Designing an antibody Fv against a MerR-family regulator

The target is a MerR-family transcriptional regulator from Actinomycetes.

Target sequence: MSEEQIIACALGGDEQADRTEQWRRLLTTAIRSEPVREGIRFVLPVEMSGQIATLAVAEQRCCPFFDFTLRLADGRLAFEVRAPAQAATLVADLFGT

Starting Fv, numbered sequentially along each chain (H: heavy, L: light; target residues have no prefix): VH: EVKLEESGGGLVQPGGSMKLSCVASGFTYSFPYMNWVRQSPEKGLEWVAEISKFGDEVGTHYAESVKGRFTISRDDSKSSVYLQMNNLRPEDTGIYYCTRDDYRPFAYWGQGTLVTVSA VL: DIVLTQSPASLAVSLGQRATISCRASESVKKFFQDDLNWFQQKPGQPPKLLIYSASNLASGVPARFSGSGSGTDFSLNIHPMEEDDIAMYFCQQLFEAPFTFGGGTKLEIK

Folding the sequences together gives this model.
Amino acid sequence: MSEEQIIACALGGDEQADRTEQWRRLLTTAIRSEPVREGIRFVLPVEMSGQIATLAVAEQRCCPFFDFTLRLADGRLAFEVRAPAQAATLVADLFGT
Amino acid sequence: EVKLEESGGGLVQPGGSMKLSCVASGFTYSFPYMNWVRQSPEKGLEWVAEISKFGDEVGTHYAESVKGRFTISRDDSKSSVYLQMNNLRPEDTGIYYCTRDDYRPFAYWGQGTLVTVSA
Amino acid sequence: DIVLTQSPASLAVSLGQRATISCRASESVKKFFQDDLNWFQQKPGQPPKLLIYSASNLASGVPARFSGSGSGTDFSLNIHPMEEDDIAMYFCQQLFEAPFTFGGGTKLEIK
């Protein structure tokens, strides 16, 4: 018999709302945003890289199934967040879909 | 000074082919997104195609009206983007602009190149 | 496809007065944390020029008399005070999803 796989983030309701607002403040600076396979890509000014990386580290500690990519190239930050399909609702909640 | 220059437009018969070029100069960096937008009196401004590049990942998107007939491509070593147009129709007539983002979407436009598809 | 409906199609405004141009989207263009709605100005014989991006952000070099507002499906471009240099066509564009559609345009003239 197989167990149902459970994907859970450690954030409670108030903490999740606060985390969503932290992401909002940073990601509202995006030049472009678009869906990618299993996630979202944001293209941001390269100057945002430090703050994005700091928050991404904190997010991964709470939600270890997030796969973050930060590509600094051509004066831009390409920030991508991917997660298993089971976490799609959480991705939508945290990254403002 | 930054600049986009389109070329390659002209008169072509229905069913014909044409390749447009856009050369970017004066920019410090290449940019992930390049676009073609066309304009005609009858249809106004109409987005045609986008090409994106993130490292080795290249993506393309097309307006439904040109899908299968047009191909967007880029050569970052020549600071160029191209639009190969096949099986041209009279409704493809218009001024074709290449566009590029800065830290703002669609911030730079070339002067355009006229494409006329007429028997 | 998201249809953008501009109104009015033509507008005449006296110098120094306020011009207001509307853009309505057939569905919400709010994505993540932004309204992906841009405004362009086009003068005869010229390419479009970006005025406003993400509904309300003024592009570099654009005079402060231009402003954008709105959210979701209903957006406005305001010009106050109206000057002769503002005679042009104005277009909205959504960047929410491909195809990145444009409005039909609004011709702005001096009354």

All structures and binding outcomes here are computed predictions, and none has been measured.

Problem: Does H:S30P/L:F32Y improve on the starting design?

Solution: Yes, predicted affinity rises. In CDR-H1, serine only grazes D74, whereas proline rests against it and its backbone hydrogen-bonds to R76. In CDR-L1, tyrosine keeps most of phenylalanine's contacts, including the backbone hydrogen bond to G96, and reaches E34. Proline may steady its loop, but either mutation could be responsible. This candidate becomes the current lead.

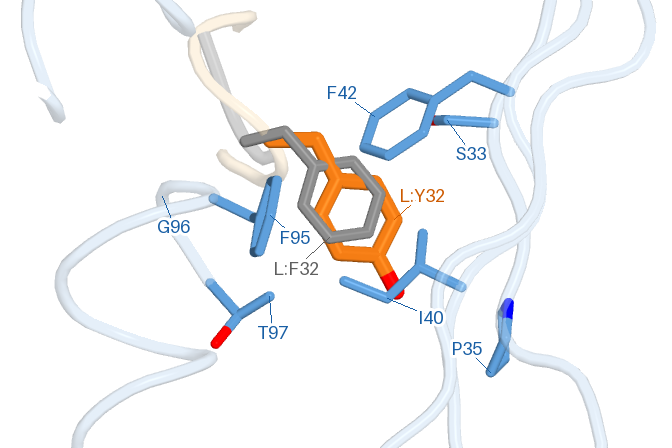
L:F32Y near S33, I40, F42 and G96, with the old side chain gray, the new one orange and target residues blue. Throughout, dashed lines are the polar contacts of just the one model drawn; the text follows the consensus of the predictions, so the two can differ.

Problem: What happens with H:Y29R/L:Q34E?

Solution: The candidate ranks far worse. In the lead, H:Y29 lies against D74 and G75, and L:Q34 hydrogen-bonds to the T28 backbone. The mutant cannot be placed reliably, so losing these interactions is only a possible explanation.

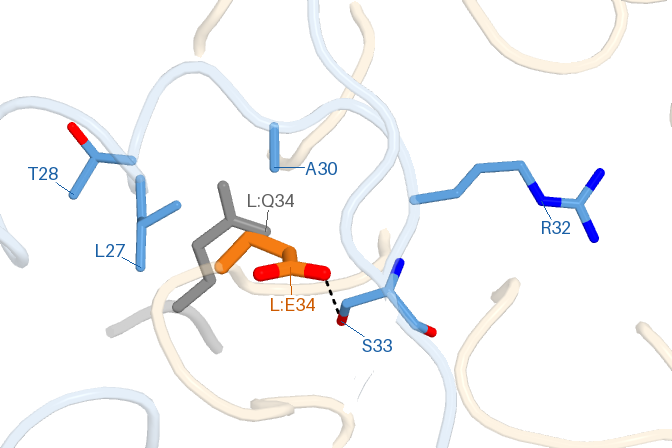
L:Q34E near L27, T28 and A30.

Problem: How does H:Y29H/H:E50I compare with the current lead?

Solution: It is expected to be a weaker binder. The smaller histidine ring keeps D74 but loses G75, and the neighboring H:P30 loses its bond to R76. In CDR-H2, isoleucine cannot replace glutamate's salt bridge to R32. Either site could account for the decline.

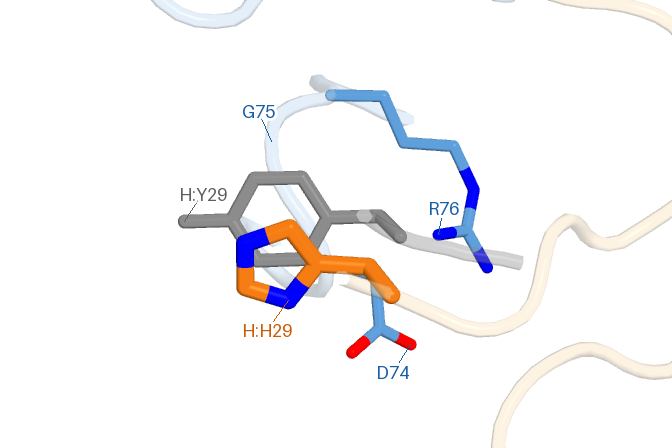
H:Y29H beside D74, G75 and R76.

Problem: What does H:F31Q/H:P32E do in CDR-H1?

Solution: Predicted affinity falls sharply. Both original residues lie against R76, and the phenylalanine also meets I31. Flexible polar replacements may sacrifice that fit and the loop's shape, though there is no dependable pose to confirm it.

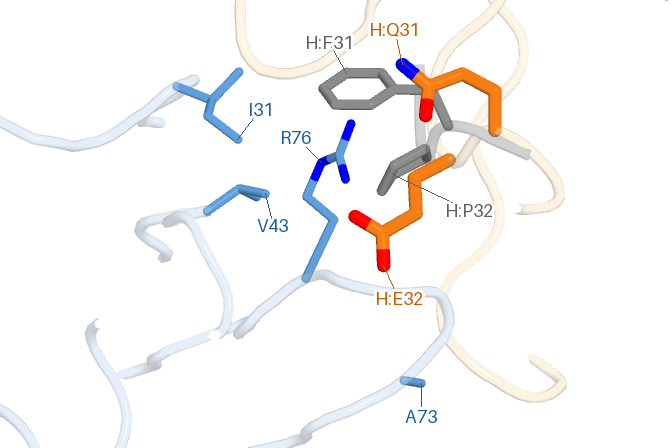
H:F31Q/H:P32E near I31, V43 and R76.

Problem: Where does H:F31Y/L:Y32V rank?

Solution: It ranks better and becomes the current lead. H:Y31 stays against R76 but leaves I31. Valine gives up the ring's contacts with S33, E34, I40 and F42, sitting against G96 and T97 with the backbone bond intact. Nearby, L:K31 gains a hydrogen bond to S33 and the L:F33 backbone gains one to T28, so the benefit may partly reflect a resettled CDR-L1.

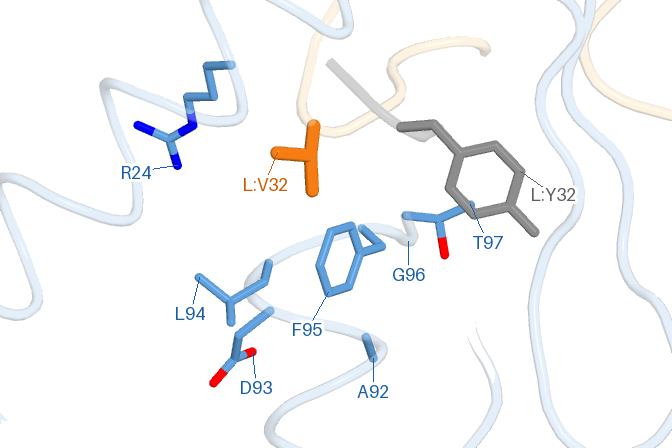
L:Y32V beside F95, G96 and T97.

Problem: What is the effect of H:Y33S/L:F96G?

Solution: The pair is predicted to weaken binding greatly. H:Y33 normally touches R32, E34 and V43 and hydrogen-bonds to E34, while L:F96 in CDR-L3 meets T97. Removing both rings probably leaves gaps, although no trustworthy complex emerges.

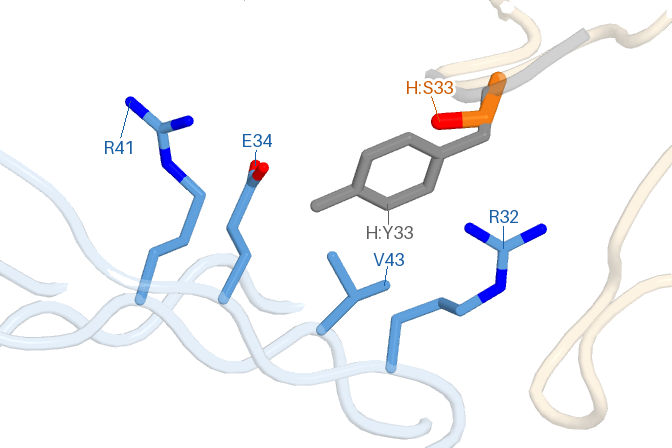
H:Y33S laid onto the earlier design's pose, near R32, E34 and V43.

Problem: How does H:D101V/L:V32A fare?

Solution: It scores below the current lead. Valine in CDR-H3 forfeits the salt bridge to R32 and most of the contact with I31. L:A32 shifts to F95 and loses the backbone bond to G96. A new salt bridge from H:D102 to R76 apparently does not compensate.

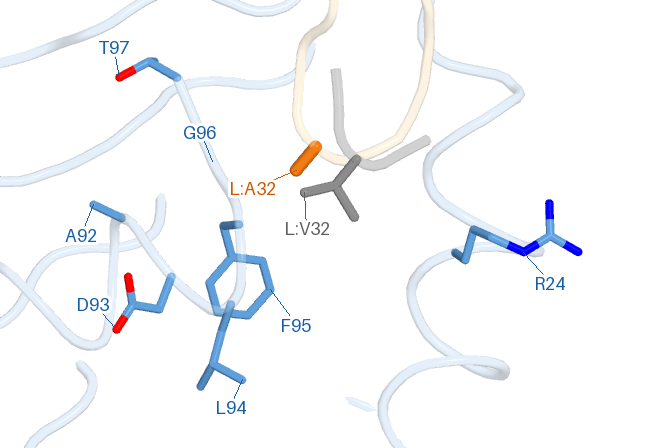
L:V32A near F95, G96 and T97.

Problem: What follows from H:Y29S/H:G55R?

Solution: This candidate is expected to be a much weaker binder, and its placement is uncertain. Serine is probably too small to cover D74 and G75 as tyrosine does. H:G55 in CDR-H2 lies just within reach of R71, so arginine there might add crowding and repulsion.

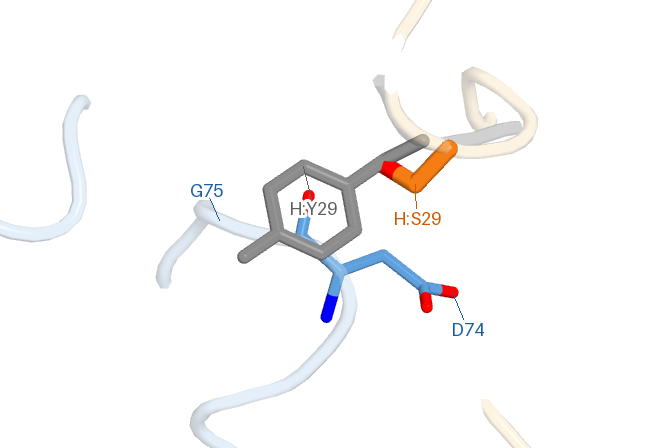
H:Y29S laid onto the earlier design's pose, beside D74 and G75.

Problem: Does H:Y103D/L:Q34K change predicted binding?

Solution: It is predicted to strengthen binding. In CDR-H3, a tyrosine that only brushes I31 becomes an aspartate that meets P45 and forms a salt bridge with R76, despite the nearby negative charge of E47. Lysine turns a marginal CDR-L1 contact into a hydrogen bond with the A30 backbone. Both interactions plausibly help, and both mutations join the current lead.

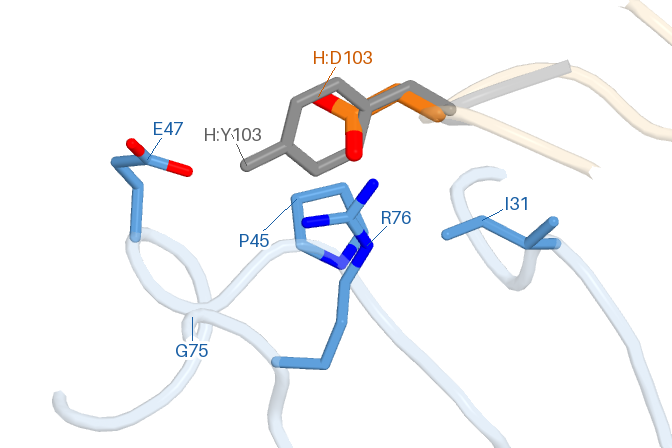
H:Y103D among I31, P45, E47 and R76.

Problem: What happens with L:V32Y/L:D36Q?

Solution: Predicted affinity is about unchanged, so the lead stays. Tyrosine regains S33, E34, I40 and F42 and keeps the G96 backbone bond, while heavy-chain contacts with V43 and P45 disappear, perhaps offsetting the gain. Neither residue at L:36 engages the target steadily.

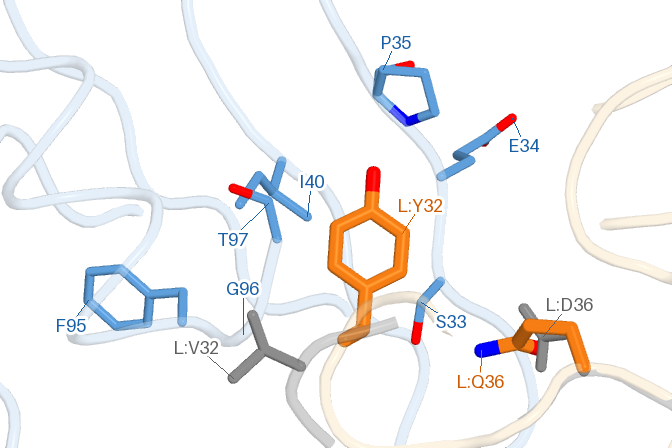
L:V32Y/L:D36Q near S33, E34, I40 and G96, with the old binder laid onto the new pose.

Problem: How does H:Y33F/H:R104M compare?

Solution: It ranks about level and is not carried forward. Phenylalanine still touches R32, E34 and V43 without the hydrogen bond to E34, suggesting that the ring matters more than its hydroxyl. At H:104, both side chains merely skim I31.

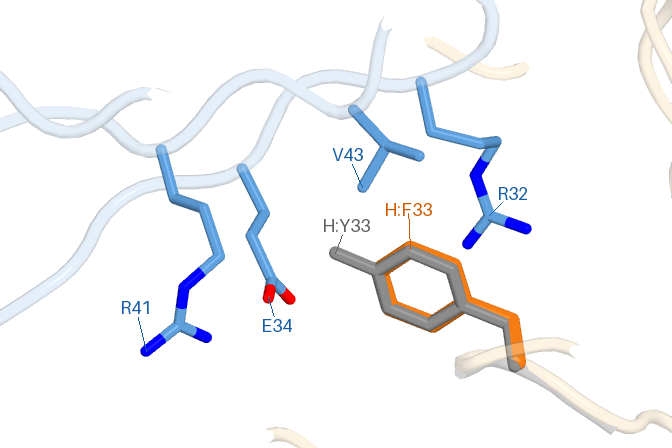
H:Y33F beside R32, E34 and V43.

Problem: What does H:Y31F/H:F106Y do?

Solution: It scores about the same as the current lead, which is retained. H:F31 keeps V43 and R76 and adds I31, while either ring at H:106 hardly reaches R32. Both aromatics appear acceptable at H:31.

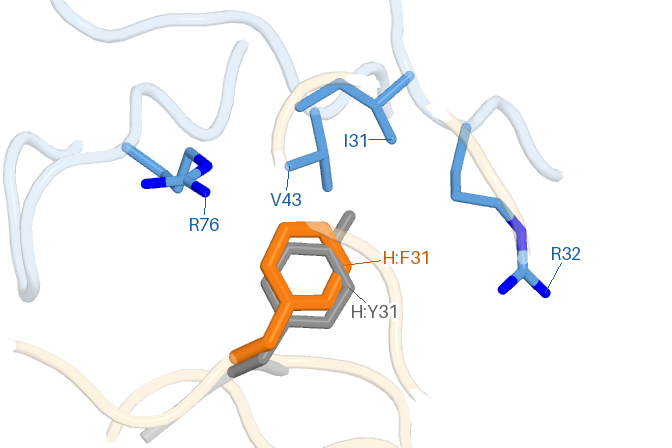
H:Y31F near I31, V43 and R76.

Problem: Where does H:D101E/H:D102Y rank?

Solution: It ranks far worse. Glutamate preserves the R32 salt bridge but no longer rests on I31, and H:102 remains peripheral. Contacts from H:Y31 to V43 and from H:D103 to P45 also vanish. The larger residues may distort CDR-H3, but the contacts do not fully explain so large a drop.

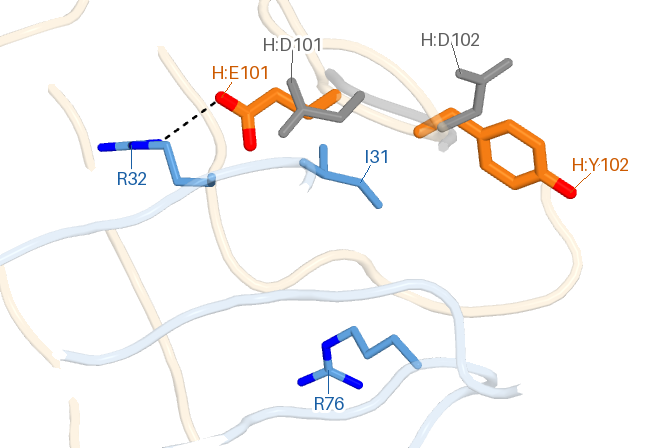
H:D101E/H:D102Y near I31, R32 and R76.

Problem: What is the effect of L:V32L/L:K34E?

Solution: Predicted affinity falls. Leucine touches G96 but loses both the backbone bond and T97. Glutamate cannot donate lysine's hydrogen bond to the A30 backbone, and the intervening L:F33 loses its bond to T28. The loop seems less well anchored.

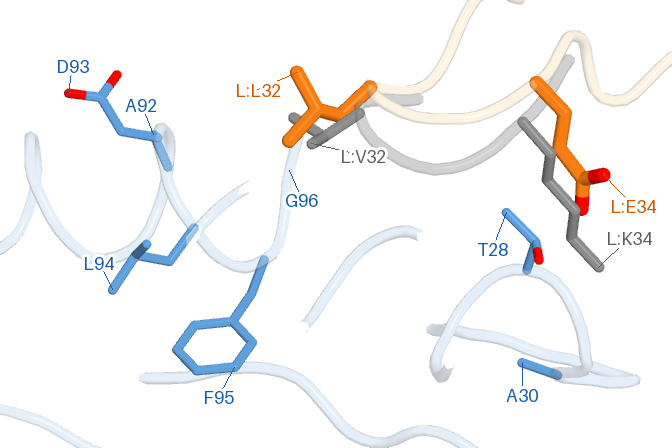
L:V32L/L:K34E near T28, A30 and G96.

Problem: How does H:R104Y/L:K31Q fare?

Solution: It scores below the current lead. L:K31 hydrogen-bonds to both the backbone and the side chain of S33, and glutamine keeps only the latter bond. H:104 stays marginal, though heavy-chain contacts with V43 and P45 are lost, so either mutation may contribute.

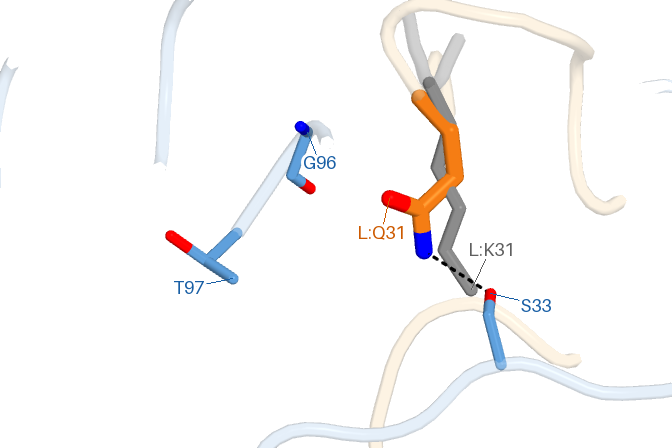
L:K31Q beside S33, G96 and T97.

Problem: What follows from H:Y31I/L:V32D?

Solution: The pair is predicted to weaken binding severely. Isoleucine makes no lasting contact where tyrosine covers V43 and R76, and CDR-H3 loses contacts with I31 and P45. L:D32 keeps the G96 backbone bond and adds a hydrogen bond to S33, but placing its charge against the nonpolar F42 may be costly.

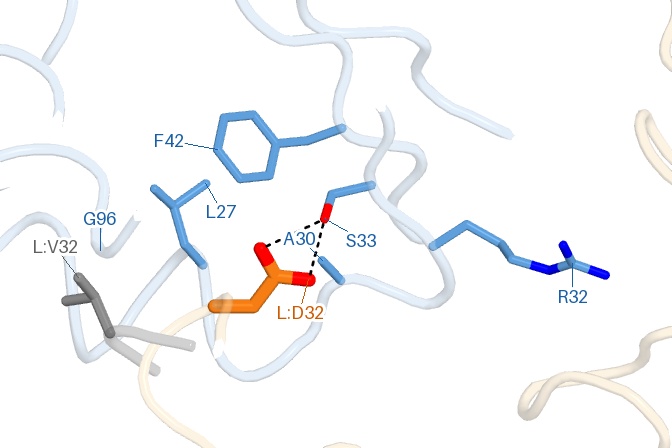
L:V32D near S33, F42 and G96, with the old binder laid onto the new pose.

The best design overall carries H:S30P/H:F31Y/H:Y103D/L:F32V/L:Q34K. It ranks far better than the start, and its interface is predicted with confidence.

Final sequence: VH: EVKLEESGGGLVQPGGSMKLSCVASGFTYPYPYMNWVRQSPEKGLEWVAEISKFGDEVGTHYAESVKGRFTISRDDSKSSVYLQMNNLRPEDTGIYYCTRDDDRPFAYWGQGTLVTVSA VL: DIVLTQSPASLAVSLGQRATISCRASESVKKVFKDDLNWFQQKPGQPPKLLIYSASNLASGVPARFSGSGSGTDFSLNIHPMEEDDIAMYFCQQLFEAPFTFGGGTKLEIK

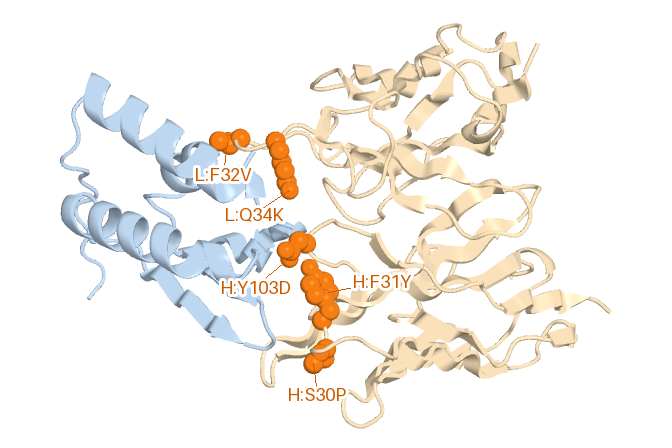
The whole final complex, with the target pale blue, the binder pale orange and side chains that differ from the start as orange spheres.

Because the mutations come in pairs, preferences at single positions are inferences. On the heavy chain, the predictions favor aromatic rings: tyrosine at H:29 over D74 and G75, and tyrosine or phenylalanine at both H:31, against V43 and R76, and H:33, against R32, E34 and V43. Proline suits H:30. They also favor acidic side chains facing the target's arginines, with H:E50 and H:D101 at R32 and H:D103 at R76. H:F54 and H:E57 engage R41 but remain untested.

On the light chain, the predictions favor hydrogen bonds to the target's backbone: lysines at L:31 and L:34 for S33 and A30, and valine or tyrosine at L:32, whose own backbone pairs with G96. Between them, L:F33 covers R24, L27, T28 and F42. Candidates rank worse when they strip the contacting CDR-H1 rings, remove a salt bridge to R32, enlarge H:D101 and H:D102 together, or put an acid at L:32 or L:34.